Substitutions in a nanobody designed against an antibiotic biosynthesis monooxygenase

The target was an antibiotic biosynthesis monooxygenase from Flavobacteriaceae: MGLSNCETNKENELLDRISKLENEGQLVVQIAELVIDPNKLEAYTVLLQEGIKASVEIEPGVLSLYAMADKEQPNKITVVEIYAGMAAYESHITSPHFLKYKNGTLAMVESLVLTRTIPIIFAAKSN

The starting nanobody, numbered sequentially along its chain, was: QVQLVESGGGLVQAGDSLRLSCAASGRTFDLLMAGWFRQALGKEREFVAVINWFDDSTYYTDSVKGRFTISRDNAKNTVYLQMNSLKPEDTAVYYCARYERYTRNYDNLEEKVDYWGQGTQVTVSS

In silico complex, binder last:
């Protein structure tokens, strides 16, 4: 047993980074609300999943992207987005994997509303 | 906050051209569409043109199709309205509009505007 039984969980490291950036006033926290053509929802969802996975894997400044569908109207999709700062957000929206998603889904998106938010708290259970 | 500064209006003769400009400043990263409206004296404000900031797709009211062109310059965060073959019927105050949303539904675009410019007068004499 090492000197510390307090080895940090990697999920705690993300939350610590988010908290530090929030305290420094740097975070970009945004909600995207989309209405998707119901007849194209399955195809849209594949492209959304691919775009999110690529963004989180490739871009260190994309801290979290959570997407969810309304239970009763699953073509109404919400994405909660956390970026390390404005530079990270601007890099994300010009990245090849984001543009692949955007260009591939343009015909499927009936509307999009983007809302910048002020975060109150980010919490997740530790392992 | 977003501020919109319009320019390029004036007095011209029928058949002339004008280019209107509308520069946006402030928090502009959420602006997904831009448009132009106009209001002639004694009339309701009417839609003229809109551009999608993502793919440059455009939509125009019928009376200006083929004569007016909406365009943008991302580096300057500026939208333009090139007005060719002007007619006396085009006389109006022209208003820049910016949107925090994207939609393919062009119904009721005026009600969806998030930011308005103060307007610039265009007068076309016969």

All structures and changes in binding were computed predictions, and none was checked by measurement.

The first variant changed binder glutamate 100 to arginine in CDR3, and it ranked higher. The starting design had no reliable docked position, whereas Arg100 lay at the fringe of target strand residues Leu112, Val113 and Leu114. These faint contacts did not explain why the charge reversal helped. The variant became the parent sequence.

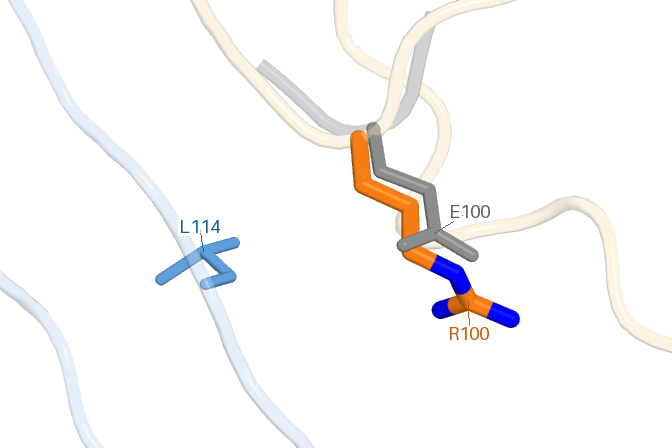
Binder glutamate 100 to arginine near target Leu114, with the old side chain gray, the new one orange and the target blue. The close-ups each come from a single predicted structure, whose polar contacts are dashed; the discussion ignores those that don't recur across predictions.

Changing aspartate 55 to glutamate in CDR2 and threonine 103 to valine in CDR3 left predicted binding essentially unchanged. Their respective packing against target Leu106 and Ser111 loosened, while binder Asp30 gained a salt bridge to target Arg116. Gains and losses may have cancelled, and neither substitution was kept.

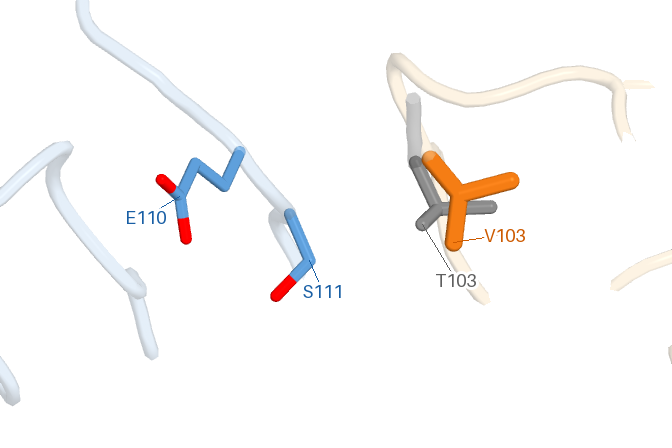
Binder threonine 103 to valine, with target Glu110 and Ser111.

The variant with phenylalanine 29 to leucine in CDR1 and arginine 101 to tyrosine in CDR3 ranked about level with the parent sequence, which was retained. Binder Phe29 had rested on target Met86, Tyr89 and Arg116, and Leu29 found alternative packing on target Glu90 and Ile93. Binder Tyr101 preserved the contact with target Val113.

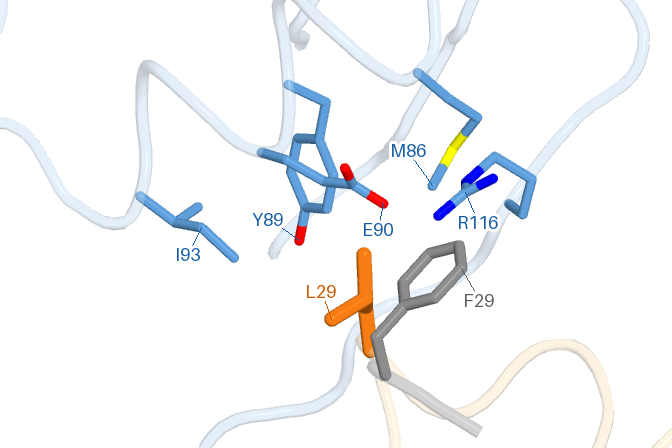
Binder phenylalanine 29 to leucine, with target Met86, Tyr89, Glu90, Ile93 and Arg116.

With leucine 32 to valine in CDR1 and tyrosine 102 to isoleucine in CDR3, predicted affinity fell sharply. Binder Leu32 had covered target Leu112 and Leu114, and binder Tyr102 had shared a backbone hydrogen bond with that same Leu112. The variant could not be placed reliably, possibly because β-branched side chains fitted this hydrophobic patch poorly.

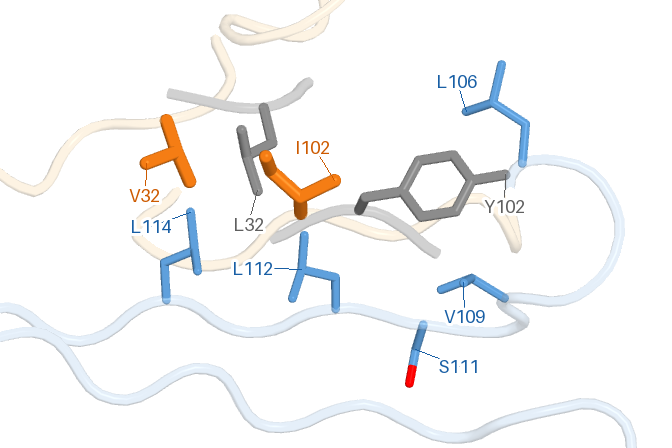
Binder leucine 32 to valine and tyrosine 102 to isoleucine, with target Val109, Ser111, Leu112 and Leu114.

Predicted binding was about the same after arginine 27 to serine in CDR1 and threonine 103 to lysine. Binder Ser27 removed a positive charge close to target Arg116 but also gave up packing against it, perhaps an even trade. Binder Lys103 only grazed target Glu110 and Ser111. The parent sequence stood.

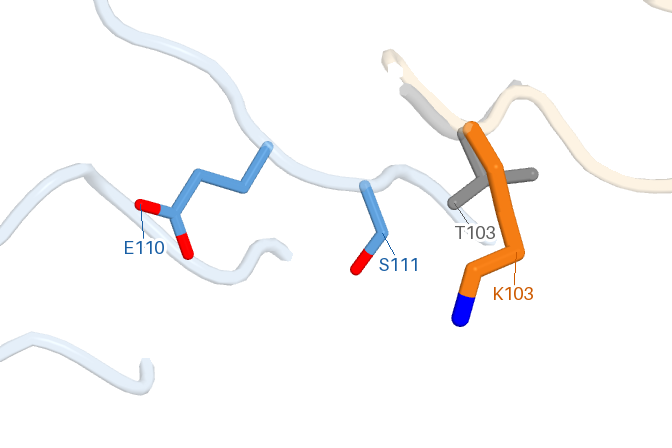
Binder threonine 103 to lysine, with target Glu110 and Ser111.

Arginine 27 to aspartate with phenylalanine 54 to isoleucine in CDR2 made no appreciable difference to the ranking and was not adopted. Despite its complementary charge, binder Asp27 formed no lasting contact with target Arg116. Binder Phe54 had packed against target Lys102, Leu106 and Leu112, whereas Ile54 merely brushed the first two.

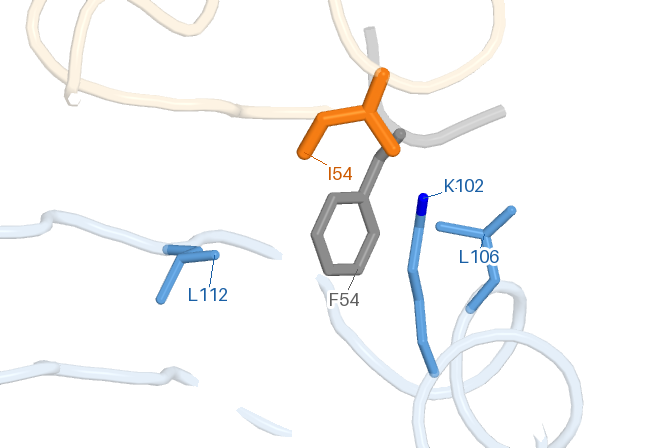
Binder phenylalanine 54 to isoleucine, with target Lys102, Leu106 and Leu112.

Combining phenylalanine 29 to glutamine with threonine 103 to alanine reduced predicted binding. The original residues had contacted target Met86, Tyr89, Arg116 and Ser111, and the variant had no dependable binding mode. Lost packing may have contributed, although other replacements at both positions had been tolerated.

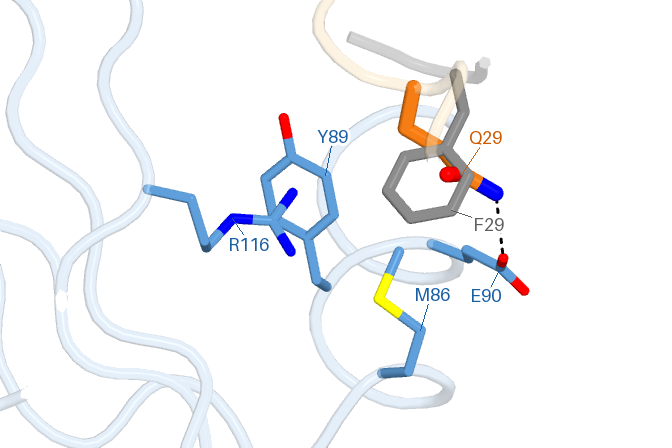
Binder phenylalanine 29 to glutamine, with target Met86, Tyr89, Glu90 and Arg116.

A variant carrying leucine 32 to isoleucine and, in CDR3, arginine 104 to valine ranked far lower. Binder Arg104 had hydrogen bonded to the backbone of target Leu106 and Val109, near the end of a helix. A valine side chain cannot donate such bonds, which may partly explain why docking became uncertain.

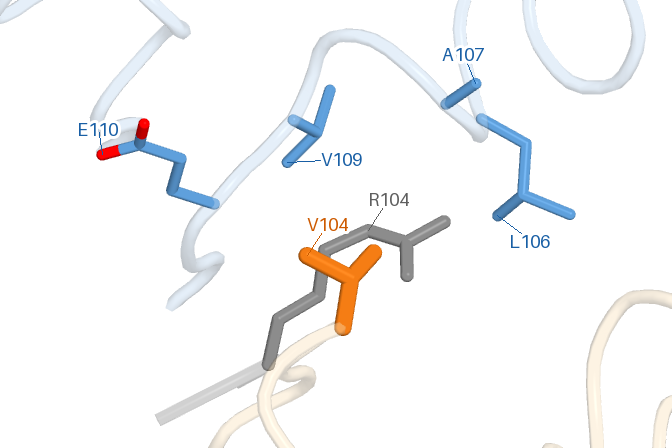
Binder arginine 104 to valine, with target Leu106, Ala107, Val109 and Glu110.

Arginine 27 to glutamate together with arginine 104 to tyrosine greatly reduced predicted binding, and no reliable complex emerged. Because binder position 27 had already accepted an acidic residue, the likelier cause was loss of the long, flexible Arg104 and its bonds to the target backbone.

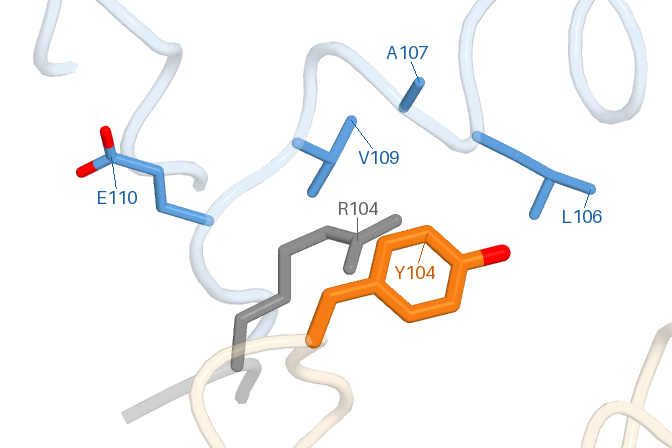
Binder arginine 104 to tyrosine, with target Leu106, Ala107, Val109 and Glu110.

When CDR1 received phenylalanine 29 to asparagine and aspartate 30 to valine, predicted affinity rose markedly. Binder Asn29 exchanged the former aromatic packing for contact with target Thr115 and a hydrogen bond to the backbone of target Arg116. Binder Val30 packed against target Leu114 and Arg116, where aspartate had only skimmed the latter. A polar group for the backbone beside a nonpolar one for leucine plausibly suited this strand. Both substitutions entered the parent sequence.

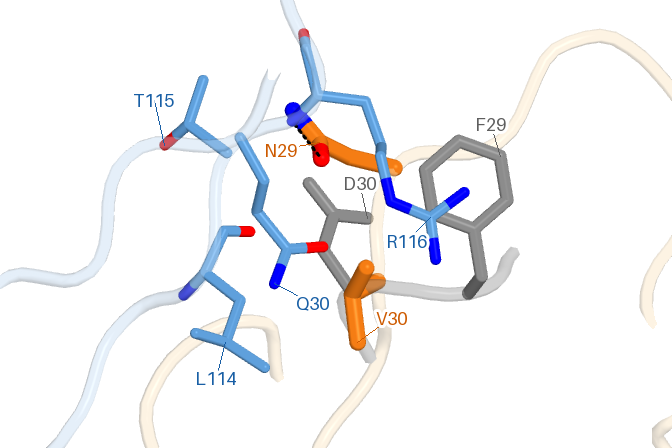
Binder phenylalanine 29 to asparagine and aspartate 30 to valine, with the old binder overlaid on the new pose near target Leu114, Thr115 and Arg116.

The pairing of phenylalanine 54 to leucine and arginine 100 to threonine ranked much lower. In the parent sequence, Phe54 contacted target Lys102 and Leu112, and binder Arg100 hydrogen bonded to target Thr115. The variant lacked a well-defined placement, perhaps because threonine was too short to supply that bond.

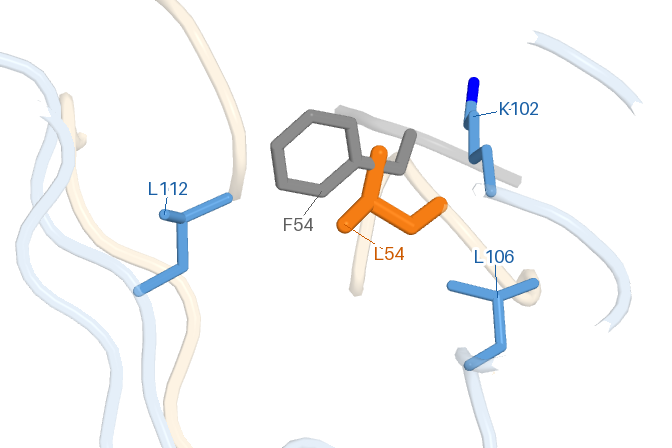
Binder phenylalanine 54 to leucine, with target Lys102, Leu106 and Leu112.

Leucine 32 to methionine with threonine 103 to arginine improved predicted binding, and both were carried forward. Binder Met32 kept target Leu112 and Leu114 covered but lost Val113, while binder Arg103 stayed peripheral. Binder Arg100 gained a hydrogen bond to the backbone of target Leu114, suggesting that flexible methionine may have let the loops settle against the strand.

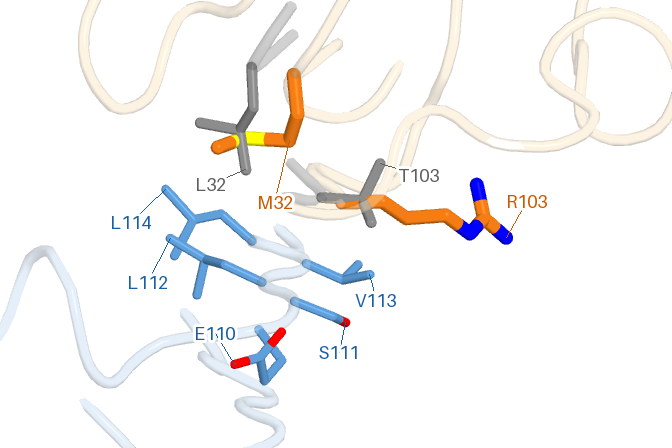
Binder leucine 32 to methionine and threonine 103 to arginine, with target Glu110 through Leu114.

After methionine 32 to tryptophan and arginine 101 to leucine, predicted affinity fell steeply. Binder Trp32 still met both target leucines, but binder Leu101 lost the arginine's hydrogen bond to target Ser111. The bond from binder Arg100 to target Leu114 also disappeared. Either added bulk or lost polar contacts could have been responsible.

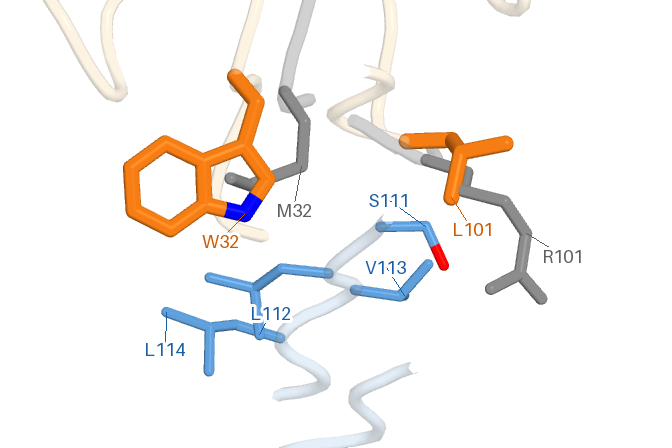
Binder methionine 32 to tryptophan and arginine 101 to leucine, with target Ser111 through Leu114.

Changing arginine 100 to phenylalanine and arginine 103 to lysine strongly reduced predicted binding. Binder Phe100 hardly reached the strand and could not replace the hydrogen bonds to target Leu114 and Thr115. Binder position 103 was marginal before and after, so losing Arg100 probably dominated.

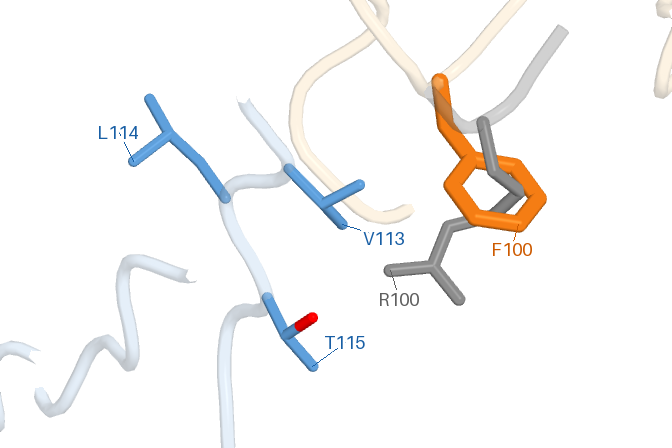
Binder arginine 100 to phenylalanine, with target Val113, Leu114 and Thr115.

The variant with tyrosine 102 to valine and arginine 104 to methionine ranked far lower. The binder shifted, and its Val102 paired with the backbone of target Glu110 instead of Leu112. Binder Met104 made no stable contact, whereas arginine had engaged target Ala107 and Glu110. New CDR1 contacts apparently did not compensate.

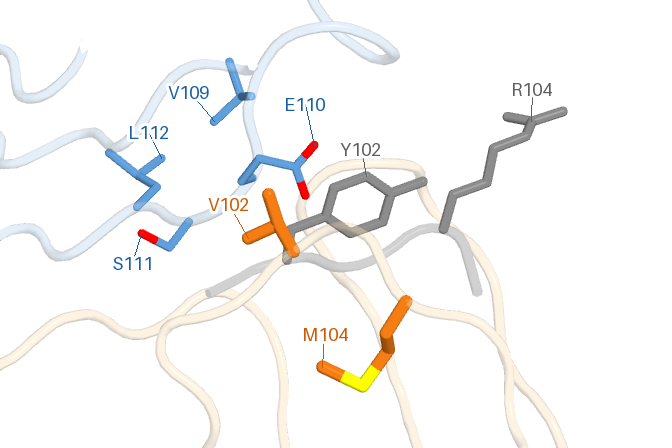
Binder tyrosine 102 to valine and arginine 104 to methionine, with the old binder overlaid on the new pose near target Val109 through Leu112.

With phenylalanine 54 to tyrosine and arginine 104 to isoleucine, predicted affinity fell. The binder docked differently, with its Tyr54 reaching target Phe98 and Leu114 and hydrogen bonding to target Lys102. Binder Ile104 lay against target Ser111 without the backbone bond to target Glu110, a loss that may have outweighed those additions.

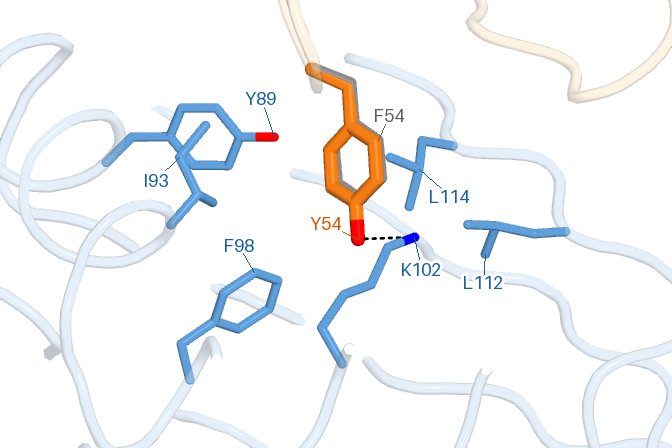
Binder phenylalanine 54 to tyrosine, with the old binder overlaid on the new pose near target Phe98, Lys102, Leu112 and Leu114.

Valine 30 to isoleucine plus arginine 103 to histidine ranked higher and became the parent sequence. Like their predecessors, binder Ile30 packed against target Leu114 and binder His103 grazed target Glu110. The larger isoleucine may have covered the leucine more fully, but the unchanged contacts did not establish a cause.

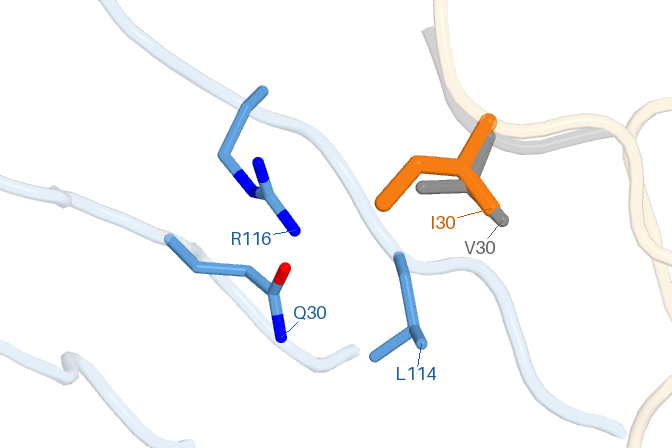
Binder valine 30 to isoleucine, with target Gln30, Leu114 and Arg116.

Aspartate 55 to serine with arginine 101 to glutamine reduced predicted binding substantially. Binder position 55 remained at the edge of target Leu106. Binder Gln101 still packed against target Ser111 and Val113 but no longer hydrogen bonded to the serine, a plausible source of the decline.

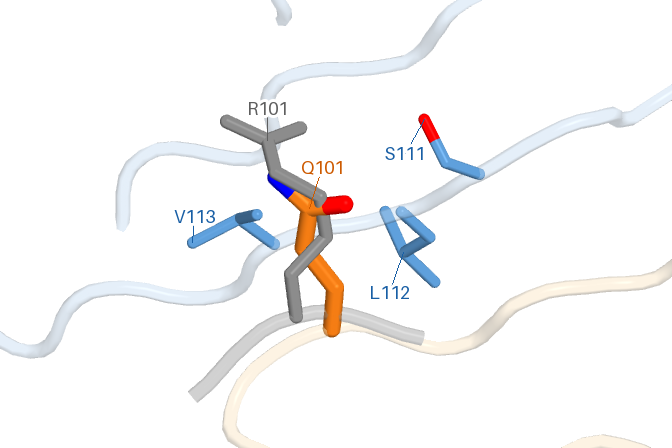
Binder arginine 101 to glutamine, with target Ser111, Leu112 and Val113.

The best design carried Asn29, Ile30, Met32, Arg100 and His103. It ranked far higher than the starting nanobody and had a confidently predicted interface. Its sequence was: QVQLVESGGGLVQAGDSLRLSCAASGRTNILMMAGWFRQALGKEREFVAVINWFDDSTYYTDSVKGRFTISRDNAKNTVYLQMNSLKPEDTAVYYCARYRRYHRNYDNLEEKVDYWGQGTQVTVSS

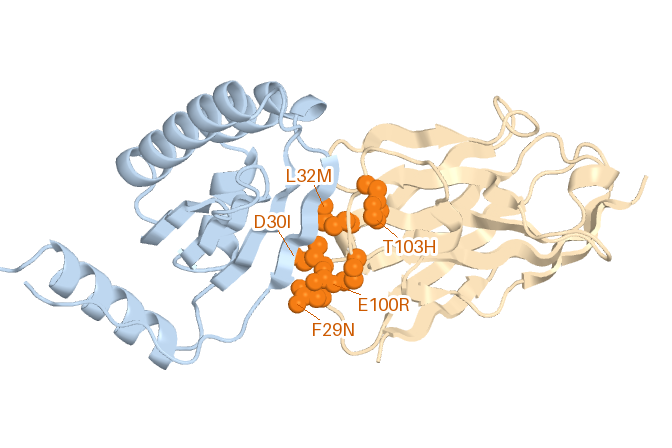
The final complex, with the target pale blue, the binder pale orange and side chains that differ from the start as orange spheres.

Overall, the predictions favored a binder that followed the target strand from Glu110 to Arg116, bonding to its backbone and covering Leu112 and Leu114. In CDR1, this meant a small hydrogen-bonding residue, Asn29, beside the nonpolar Ile30 and Met32, although none was tested alone. In CDR2, Phe54 supplied hydrophobic packing between the target's helix and strand. CDR3 favored long hydrogen-bond donors at Arg100 and Arg101, with aromatic Tyr102 and long-chained Arg104 packing against the target and pairing with its backbone. Binder position 103 was permissive, and Arg27 appeared dispensable.

The predictions disfavored replacing binder Arg100, Tyr102 or Arg104, replacing Arg101 once it bonded to target Ser111, and placing β-branched or very bulky residues at binder position 32. Each of these cautions was inferred from paired substitutions.